A binder for this site on the bacterial ribonuclease VapC had to cover a largely nonpolar, mostly helical surface while accommodating the polar and charged side chains scattered through and around it. Burying greasy groups is generally favorable, but burying a polar group costs it its water, and only a well-placed partner repays that loss. Every effect on binding described here, like every structure, was predicted by computer and not measured.

Target sequence: MKAYLDSSSFAKRFVEEAGSDRVERACSQASELGLSVICVPEVMSALNRRKREHTLTAVQYREAKERLLDDVRDAVIVNLTPSVIGSAIRILETSSVRAMDALHVACALEWGADLFASSDDRQLKAAKKVGLKTQRI

Starting binder, a 68-residue minibinder: SDSDEDLRLLREIAEYFLEWVDEVDPDDDGDDDARRRLRRAIELVLDSMNPDAIEDLGSALYAFLIAQ

Structure prediction before any mutation:
């Protein structure tokens, strides 16, 4: 089963918060994990913010970053191809989502994900509209 | 297809990553050449507004991350 995670769901693998158990369950059931190339900057920004705000120690930050990069090396990284951009534009025309949200749904769609996992109701709705099965995180 | 919506999306992506790349810690022991190539790829999208440049930006981003 090919599972795609948006950035906020992926971040739950590296910082304990509500939904972390559901993310780990989804990852354990997947034979392939898909991430957009935009996912990693978004998660890195979240980790840097937590370090600045002292909700992660320097050691915790380094461990989270190491785990993040290990996952990226093992995941299928979906690039912003012309077909992804085209799909994202169509999603923006038919759904009330932000540009980055549309890119996540488009990446999952063009990759051929079996499951789109997110905690964002707007992304889940857009994903269902384009025929993706969804999992709320 | 509407080229105006294409250009708006490309600009929004490039501006997002330009802001992000400026926030990445410059004192990190990371690869300064990879950072410089990433910034150049972002600027190329903004200057050319060419859809092919956005895929090159994604490739540069992946290369930067792997060089960490």
């Amino acid at each position: 089963m090919k599972a795609y995670l948006d950035s906020s769901s992926f971040a739950k693998r590296f910082v304990e918060e509500a939904g972390s158990d559901r993310v780990e369950r989804a990852c354990s059931q997947a034979s392939e994990l898909g991430l957009s190339v935009i996912c990693v900057p978004e998660v890195m920004s979240a980790l840097n913010r937590r370090k600045r705000e002292h909700t992660l120690t320097a050691v915790q930050y380094r461990e989270a970053k190491e785990r993040l990069l290990d996952d990226v090396r093992d995941a299928v990284i979906v690039n912003l191809t012309p077909s992804v951009i085209g799909s994202a534009i169509r999603i923006l025309e038919t759904s009330s989502v932000r540009a980055m949200d549309a890119l996540h749904v488009a990446c999952a769609l063009e990759w051929g994900a079996d499951l789109f996992a997110s905690s964002d109701d707007r992304q889940l709705k857009a994903a269902k509209k384009v025929g993706l099965k969804t999992q709320r995180i | 297809s509407d080229s105006d919506e294409d250009l708006r999306l490309l600009r929004e992506i490039a501006e997002y990553f330009l802001e992000w790349v400026d926030e990445v810690d410059p004192d990190d022991d990371g690869d300064d050449d990879a950072r410089r190539r990433l910034r150049r790829a972002i600027e190329l999208v903004l200057d050319s507004m060419n859809p092919d440049a956005i895929e090159d930006l994604g490739s540069a981003l992946y290369a930067f991350l792997i060089a960490q």

In the starting model, the binder's helix 1 ran across the target's Ile89, Ala99, Met100, Leu103, Ile38, Pro41 and Glu42. Its helix 3 covered a neighboring strip from the target's Ile85 and Leu80 to Ile77, Val37 and Val40, with hydrogen bonds to Asn79. A binder loop supplied a salt bridge to the target's Lys65. Each trial mutated the running best, initially this design, and was compared with it.

Trial 1 changed glutamate 5 to aspartate, glutamate 55 to proline and glycine 58 to alanine. The modelled interface deteriorated sharply, and the binder could no longer be placed reliably. Its Glu5 had had no lasting contact, but Glu55 had rested against the target's Thr81 and made a backbone hydrogen bond to Asn79, while Gly58 had grazed Val37 and Asn79. Proline might have distorted helix 3 and alanine might have crowded it, though this trial could not separate the mutations.

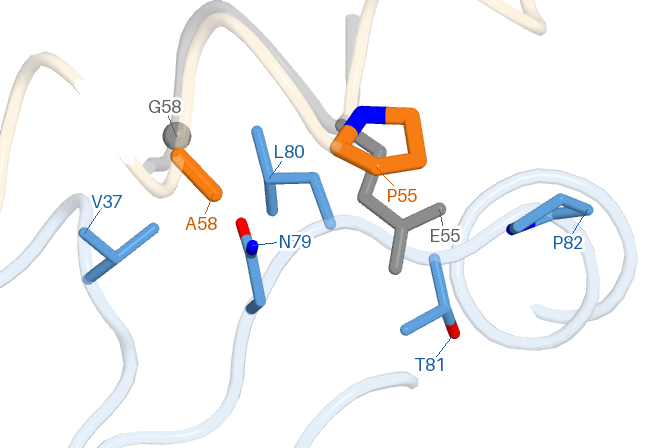
Glutamate 55 to proline and glycine 58 to alanine, overlaid on the earlier pose near the target's Val37, Asn79 and Thr81, with old side chains gray, new ones orange and target residues blue. Here and below, any dashes link polar atoms that lie close in one sampled model; the text counts only contacts that most of the models share.

Trial 2 mutated leucine 61 to tryptophan, and the modelled interface deteriorated severely. The leucine, on helix 3, had fitted against the target's Val37 and Pro41. No dependable pose emerged with tryptophan, which suggested that the space was too small for its rigid double ring.

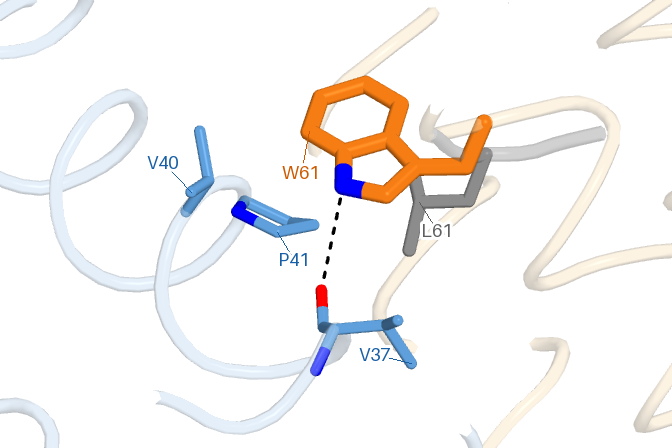
Leucine 61 to tryptophan, beside the target's Val37, Val40 and Pro41.

In trial 3, phenylalanine 17 to glutamate brought a large deterioration in the modelled interface. The ring on helix 1 had covered the target's Ile38 and Pro41, whereas the mutant had no trustworthy placement. Neither target residue could compensate a carboxylate, so the cost of burying a charge was a likely cause.

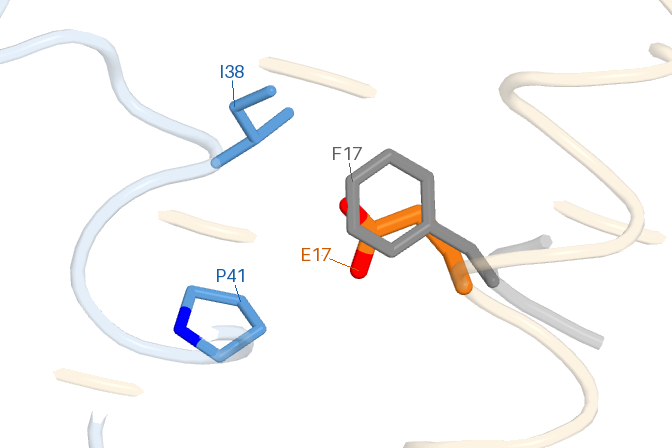
Phenylalanine 17 to glutamate, with the target's Ile38 and Pro41.

Trial 4 changed valine 24 to threonine, and the modelled interface improved. Neither side chain at this loop position kept contact with the target, but the salt bridge to the target's Lys65 passed from the binder's Asp28 to its Asp29. Replacing a methyl with a hydroxyl may have altered how the loop lay, although the contacts did not really explain the gain. This variant became the running best.

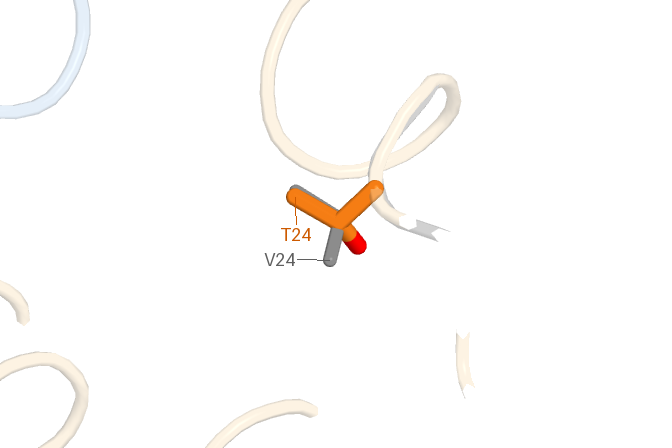
Valine 24 to threonine, with no target residue near enough to draw.

Trial 5 combined tyrosine 16 to phenylalanine, aspartate 29 to glutamate and tyrosine 62 to phenylalanine. The modelled interface deteriorated greatly. The binder's Phe16 kept the tyrosine's contacts with the target's Glu42 and Met100 and added Pro41, and its Phe62 stayed against the target's Ile77. At position 29, however, the longer glutamate lost the salt bridge to the target's Lys65. That was the most visible loss, but the missing tyrosine hydroxyls could also have mattered.

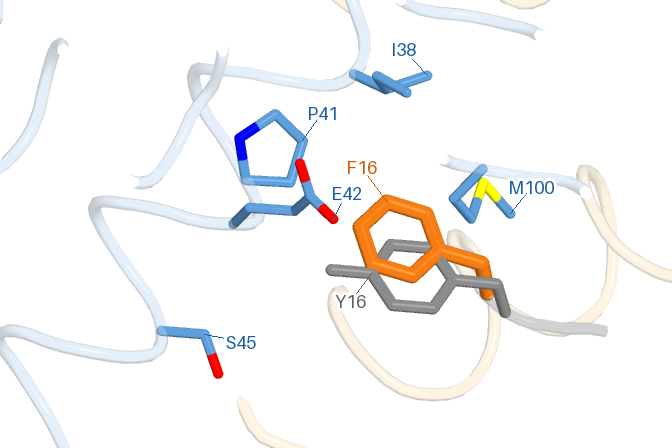
Tyrosine 16 to phenylalanine, among the target's Pro41, Glu42 and Met100.

With isoleucine 66 to valine in trial 6, the modelled interface was essentially unchanged. Neither residue at this position near the end of helix 3 touched the target consistently, so the lost carbon apparently had little to do in this design. The running best kept isoleucine.

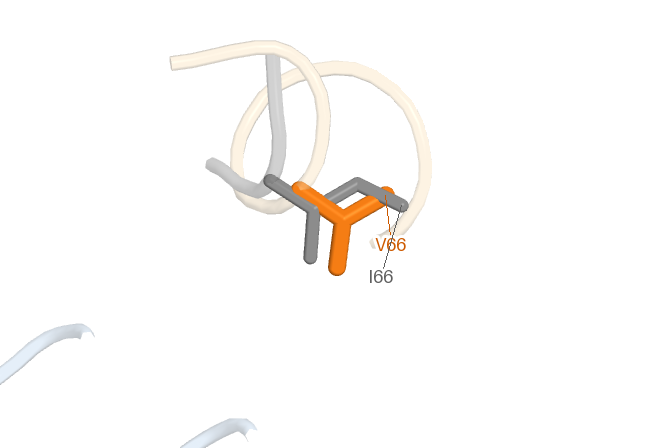
Isoleucine 66 to valine, with no target residue within drawing range.

Trial 7 made glycine 58 to alanine on its own. The modelled interface deteriorated drastically, leaving the binder's position uncertain. Glycine had lain just within reach of the target's Val37 and Asn79. Alanine normally suits a helix better, so the likely problem was that even a methyl group did not fit at this close approach. The mutation could therefore have been enough to account for trial 1.

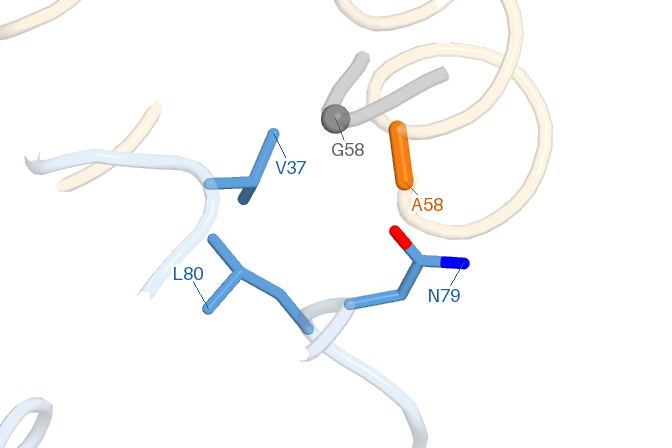
Glycine 58 to alanine, facing the target's Val37, Asn79 and Leu80.

Trial 8 brought together isoleucine 13 to threonine, aspartate 28 to glutamate and aspartate 29 to glutamate, and the modelled interface deteriorated heavily. The binder's Ile13 had leaned on the target's Leu103, while the smaller, more polar threonine met Met100 instead. In the binder loop, Asp28 had made a backbone hydrogen bond to the target's Lys65 and Asp29 a salt bridge, and neither glutamate kept hold. Either region could have been responsible.

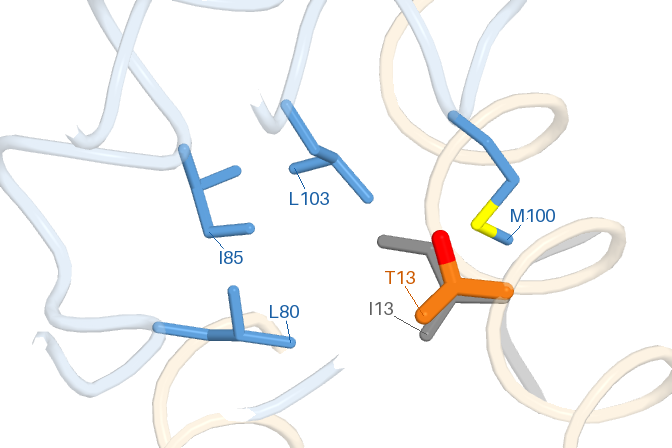
Isoleucine 13 to threonine, near the target's Ile85, Met100 and Leu103.

In trial 9, the mutations were isoleucine 13 to phenylalanine, tyrosine 16 to tryptophan and serine 59 to alanine. The modelled interface deteriorated steeply, with no credible pose remaining. Larger rings now stood where helix 1 had met the target's Leu103, Glu42 and Met100, and alanine lacked the hydroxyl with which serine had bonded to the target's Asn79. Crowding was plausible, but no single mutation could be blamed.

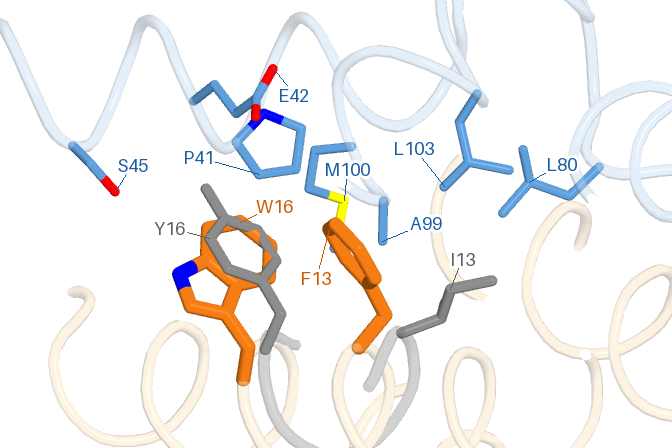
Isoleucine 13 to phenylalanine and tyrosine 16 to tryptophan, superposed on the earlier pose beside the target's Glu42, Met100 and Leu103.

Trial 10, glutamate 12 to aspartate, left the modelled interface about as it was. Glutamate had lain against the target's Ala99, and the shorter aspartate only brushed Ala99 and Met100. That contact seemed to contribute little, and the mutation was not kept.

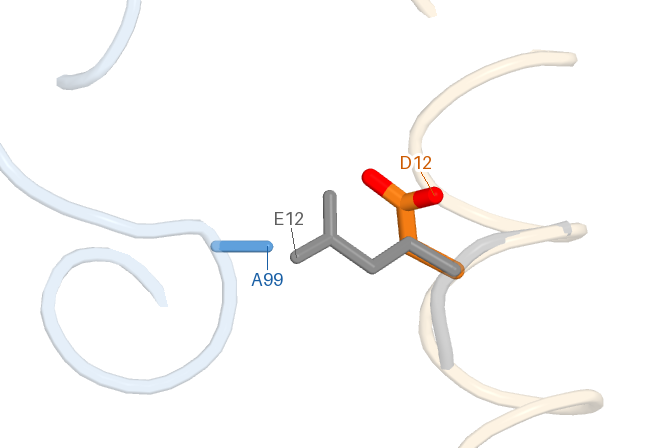
Glutamate 12 to aspartate, next to the target's Ala99.

Trial 11 replaced isoleucine 54 with serine, and a major deterioration of the modelled interface followed. The isoleucine had seated the start of helix 3 against the target's Leu80 and Ile85. With serine the binder found no convincing position, probably because a small polar group could not cover that greasy patch.

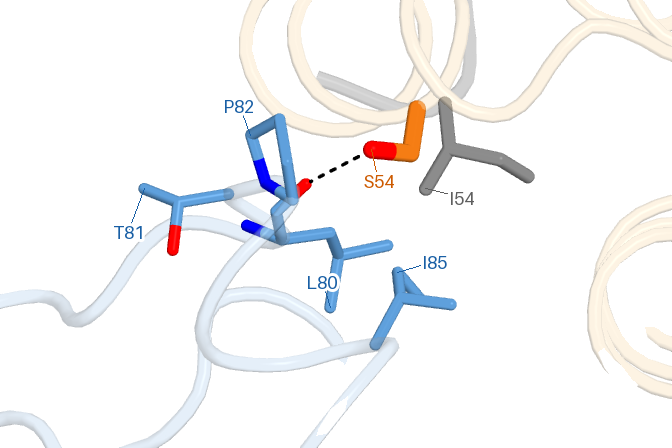
Isoleucine 54 to serine, with the target's Leu80, Pro82 and Ile85.

Trial 12 changed tryptophan 20 to phenylalanine, tyrosine 62 to phenylalanine and leucine 65 to methionine. The modelled interface deteriorated by a wide margin. The binder's Phe20 still touched the target's Pro41 and reached Met44, but lacked tryptophan's hydrogen bond to the Pro41 backbone. The binder's Phe62 and Met65 retained the contacts with the target's Ile77 and Val40, respectively. These modest differences did not explain so large a loss. Phe62 had also appeared in trial 5, but was never tested alone.

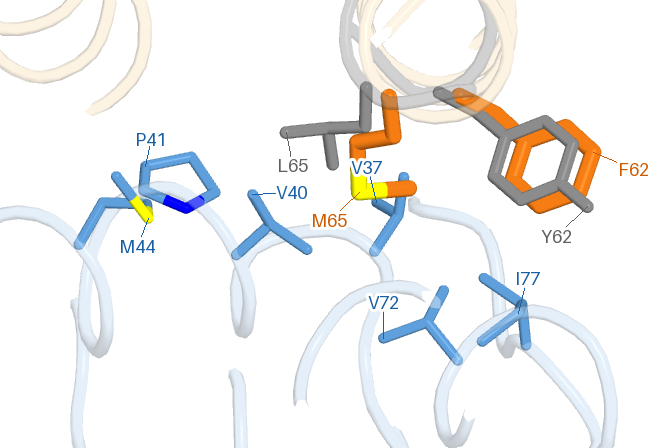
Leucine 65 to methionine and tyrosine 62 to phenylalanine, by the target's Val40, Met44 and Ile77.

In trial 13, leucine 61 to phenylalanine made the modelled interface deteriorate substantially. The ring kept the target's Pro41 but traded Val37 for Val40. Elsewhere the binder's Tyr16 gained contact with Pro41, and its Asp29 lost the salt bridge to the target's Lys65. Taken with trial 2, this suggested that an aromatic ring here disturbed the way the binder sat.

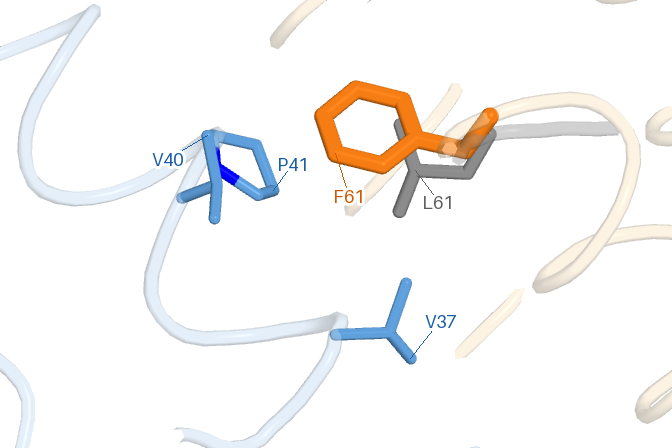
Leucine 61 to phenylalanine, against the target's Val37, Val40 and Pro41.

Trial 14 combined leucine 10 to methionine, phenylalanine 17 to valine and tryptophan 20 to leucine, and the modelled interface improved. Methionine settled against the target's Ile85, which leucine had only skimmed. Valine gave up the ring's packing against the target's Ile38 and Pro41, retaining a faint touch on Ile38. The binder's Leu20 met the target's Pro41 and Glu42 without tryptophan's backbone hydrogen bond.

The rest of helix 1 adjusted too. Its Tyr16 gained a hydrogen bond to the target's Glu42 and its Ile13 reached Met100, while its Leu9 and Glu12 left the target's Ala99 and its Glu5 came near the like-charged Glu93. Smaller side chains may have let the helix reseat, though no one mutation could be credited. Valine also suggested that trial 3 had suffered more from the charge than from losing the ring. All three mutations entered the running best.

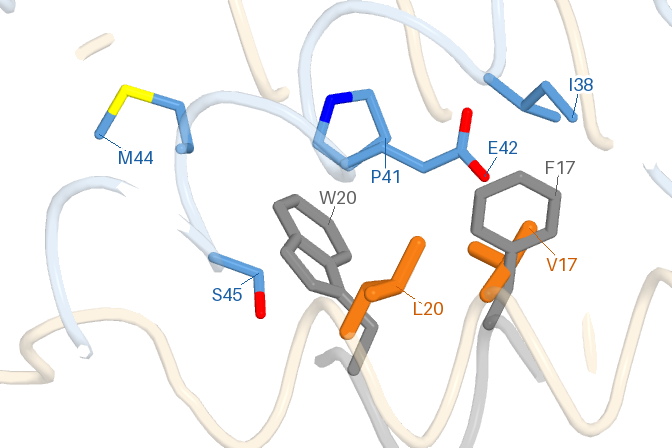
Tryptophan 20 to leucine and phenylalanine 17 to valine, near the target's Ile38, Pro41 and Glu42.

Trial 15 introduced leucine 9 to phenylalanine, isoleucine 13 to valine and tyrosine 62 to histidine, with no appreciable change in the modelled interface. The binder's Phe9 extended leucine's contacts from the target's Ile85 and Ile89 to Ala88, Leu92, Ala99 and Leu103. Valine stayed against the target's Met100 and Leu103, and histidine against Ile77. The binder's Leu61 gained the target's Ile38, while its Glu55 lost the backbone hydrogen bond to Asn79. Gains and losses may have cancelled, and none of these mutations was carried forward.

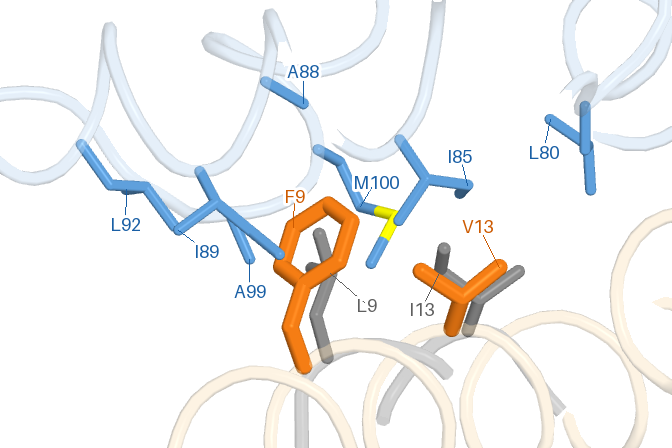
Leucine 9 to phenylalanine and isoleucine 13 to valine, among the target's Ile85, Ile89, Leu92 and Met100.

After serine 59 to glutamine in trial 16, the modelled interface held roughly level. Serine's hydrogen bond to the target's Asn79 gave way to a glancing contact, and the binder's Glu55 slipped off the target's Leu80. The bond thus appeared dispensable, perhaps because water could replace it. Serine remained in the running best.

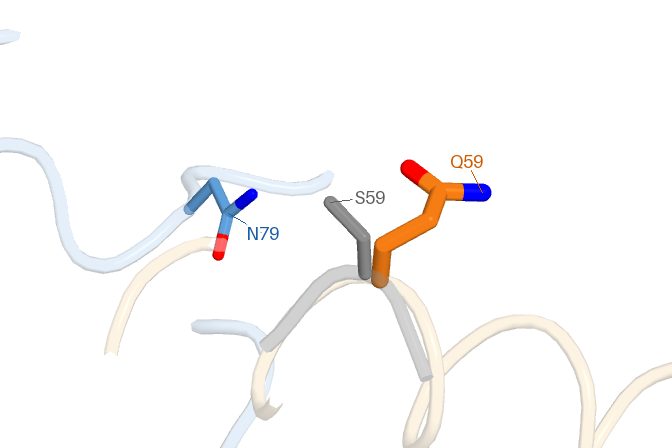
Serine 59 to glutamine, beside the target's Asn79.

Trial 17 mutated leucine 65 to phenylalanine, which improved the modelled interface. Leucine had reached only the target's Val40, but the ring spanned Val40, Pro41 and Met44. The neighboring binder residue Ile66 now engaged the target's Val40, Val72 and Ile77. The binder's Leu9 lost the target's Ile85, and its Glu55 lost the backbone bond to Asn79, but fuller nonpolar coverage at the end of helix 3 apparently outweighed both. The variant became the running best.

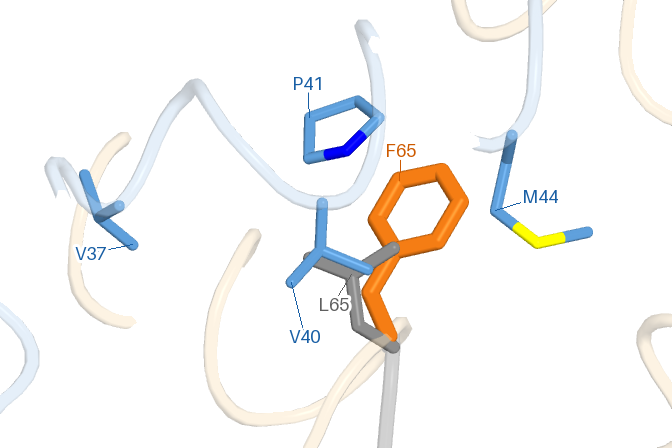
Leucine 65 to phenylalanine, with the target's Val40, Pro41 and Met44.

Trial 18 tested tyrosine 62 to histidine alone, and the modelled interface neither improved nor deteriorated noticeably. Both rings rested against the target's Ile77, so a smaller ring with a polar edge seemed sufficient. Tyrosine was retained.

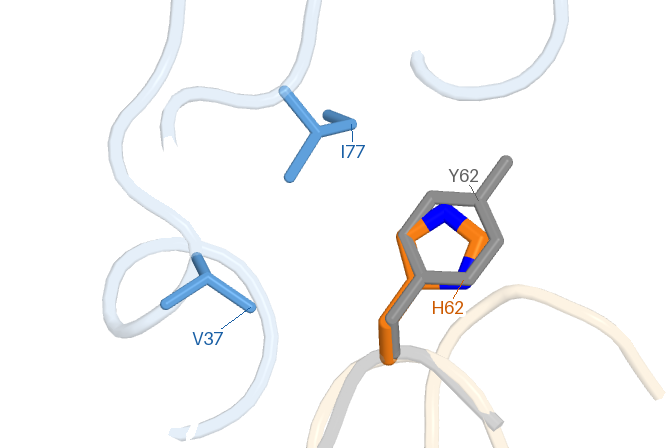
Tyrosine 62 to histidine, near the target's Val37 and Ile77.

Trial 19 changed tyrosine 16 to asparagine, and the modelled interface deteriorated. Tyrosine had lain across the target's Glu42 and Met100 and hydrogen-bonded to Glu42, whereas asparagine kept only Met100, probably being too short to do both jobs. The binder's Glu5, Met10 and Ile13 lost contacts with the target's Ile89, Ile85 and Met100, respectively. New contacts from its Asp6 to the target's Ile89, Leu9 to Ala99 and Asp29 to Lys65 did not make up the difference.

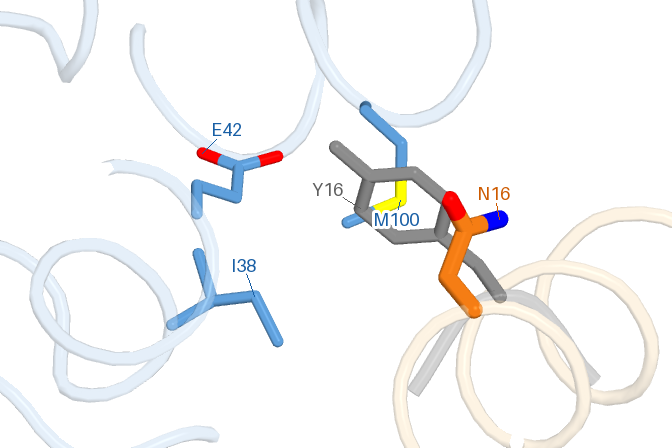
Tyrosine 16 to asparagine, with the target's Ile38, Glu42 and Met100.

The best design overall came from trial 17. It carried leucine 10 to methionine, phenylalanine 17 to valine, tryptophan 20 to leucine, valine 24 to threonine and leucine 65 to phenylalanine. Its modelled interface was greatly improved over the start and was predicted with confidence.

Final binder: SDSDEDLRLMREIAEYVLELVDETDPDDDGDDDARRRLRRAIELVLDSMNPDAIEDLGSALYAFFIAQ

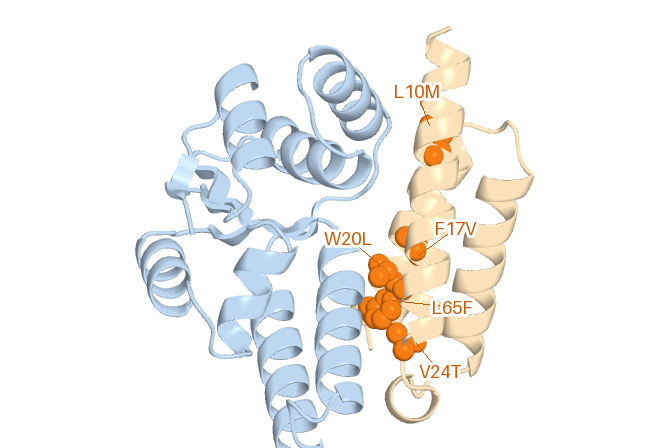
The whole final complex, with the target pale blue, the binder pale orange and side chains that differ from the start as orange spheres.

The predictions favored a binder with nonpolar side chains sized to each part of this target. On helix 3, that meant Ile54 against the target's Leu80 and Ile85, Gly58 at the close approach, Leu61 against Val37, and Phe65 over Val40, Pro41 and Met44, with Ile66 alongside. Tyrosine or histidine at binder position 62 served for the target's Ile77. On helix 1, they favored Tyr16 bonded to the target's Glu42, aliphatic Ile13 against Met100 and Leu103, and Met10, Val17 and Leu20 as a set.

Polar binder residues complemented the target's charged edge in the final model, with Glu23 meeting Ser45 and Arg49, Asp25 meeting Lys51 and Asp28 meeting Lys65, although their individual worth was not established. The predictions argued against even a methyl at binder position 58, aromatic rings at 61, a carboxylate at 17, and short polar replacements at 54 or 16.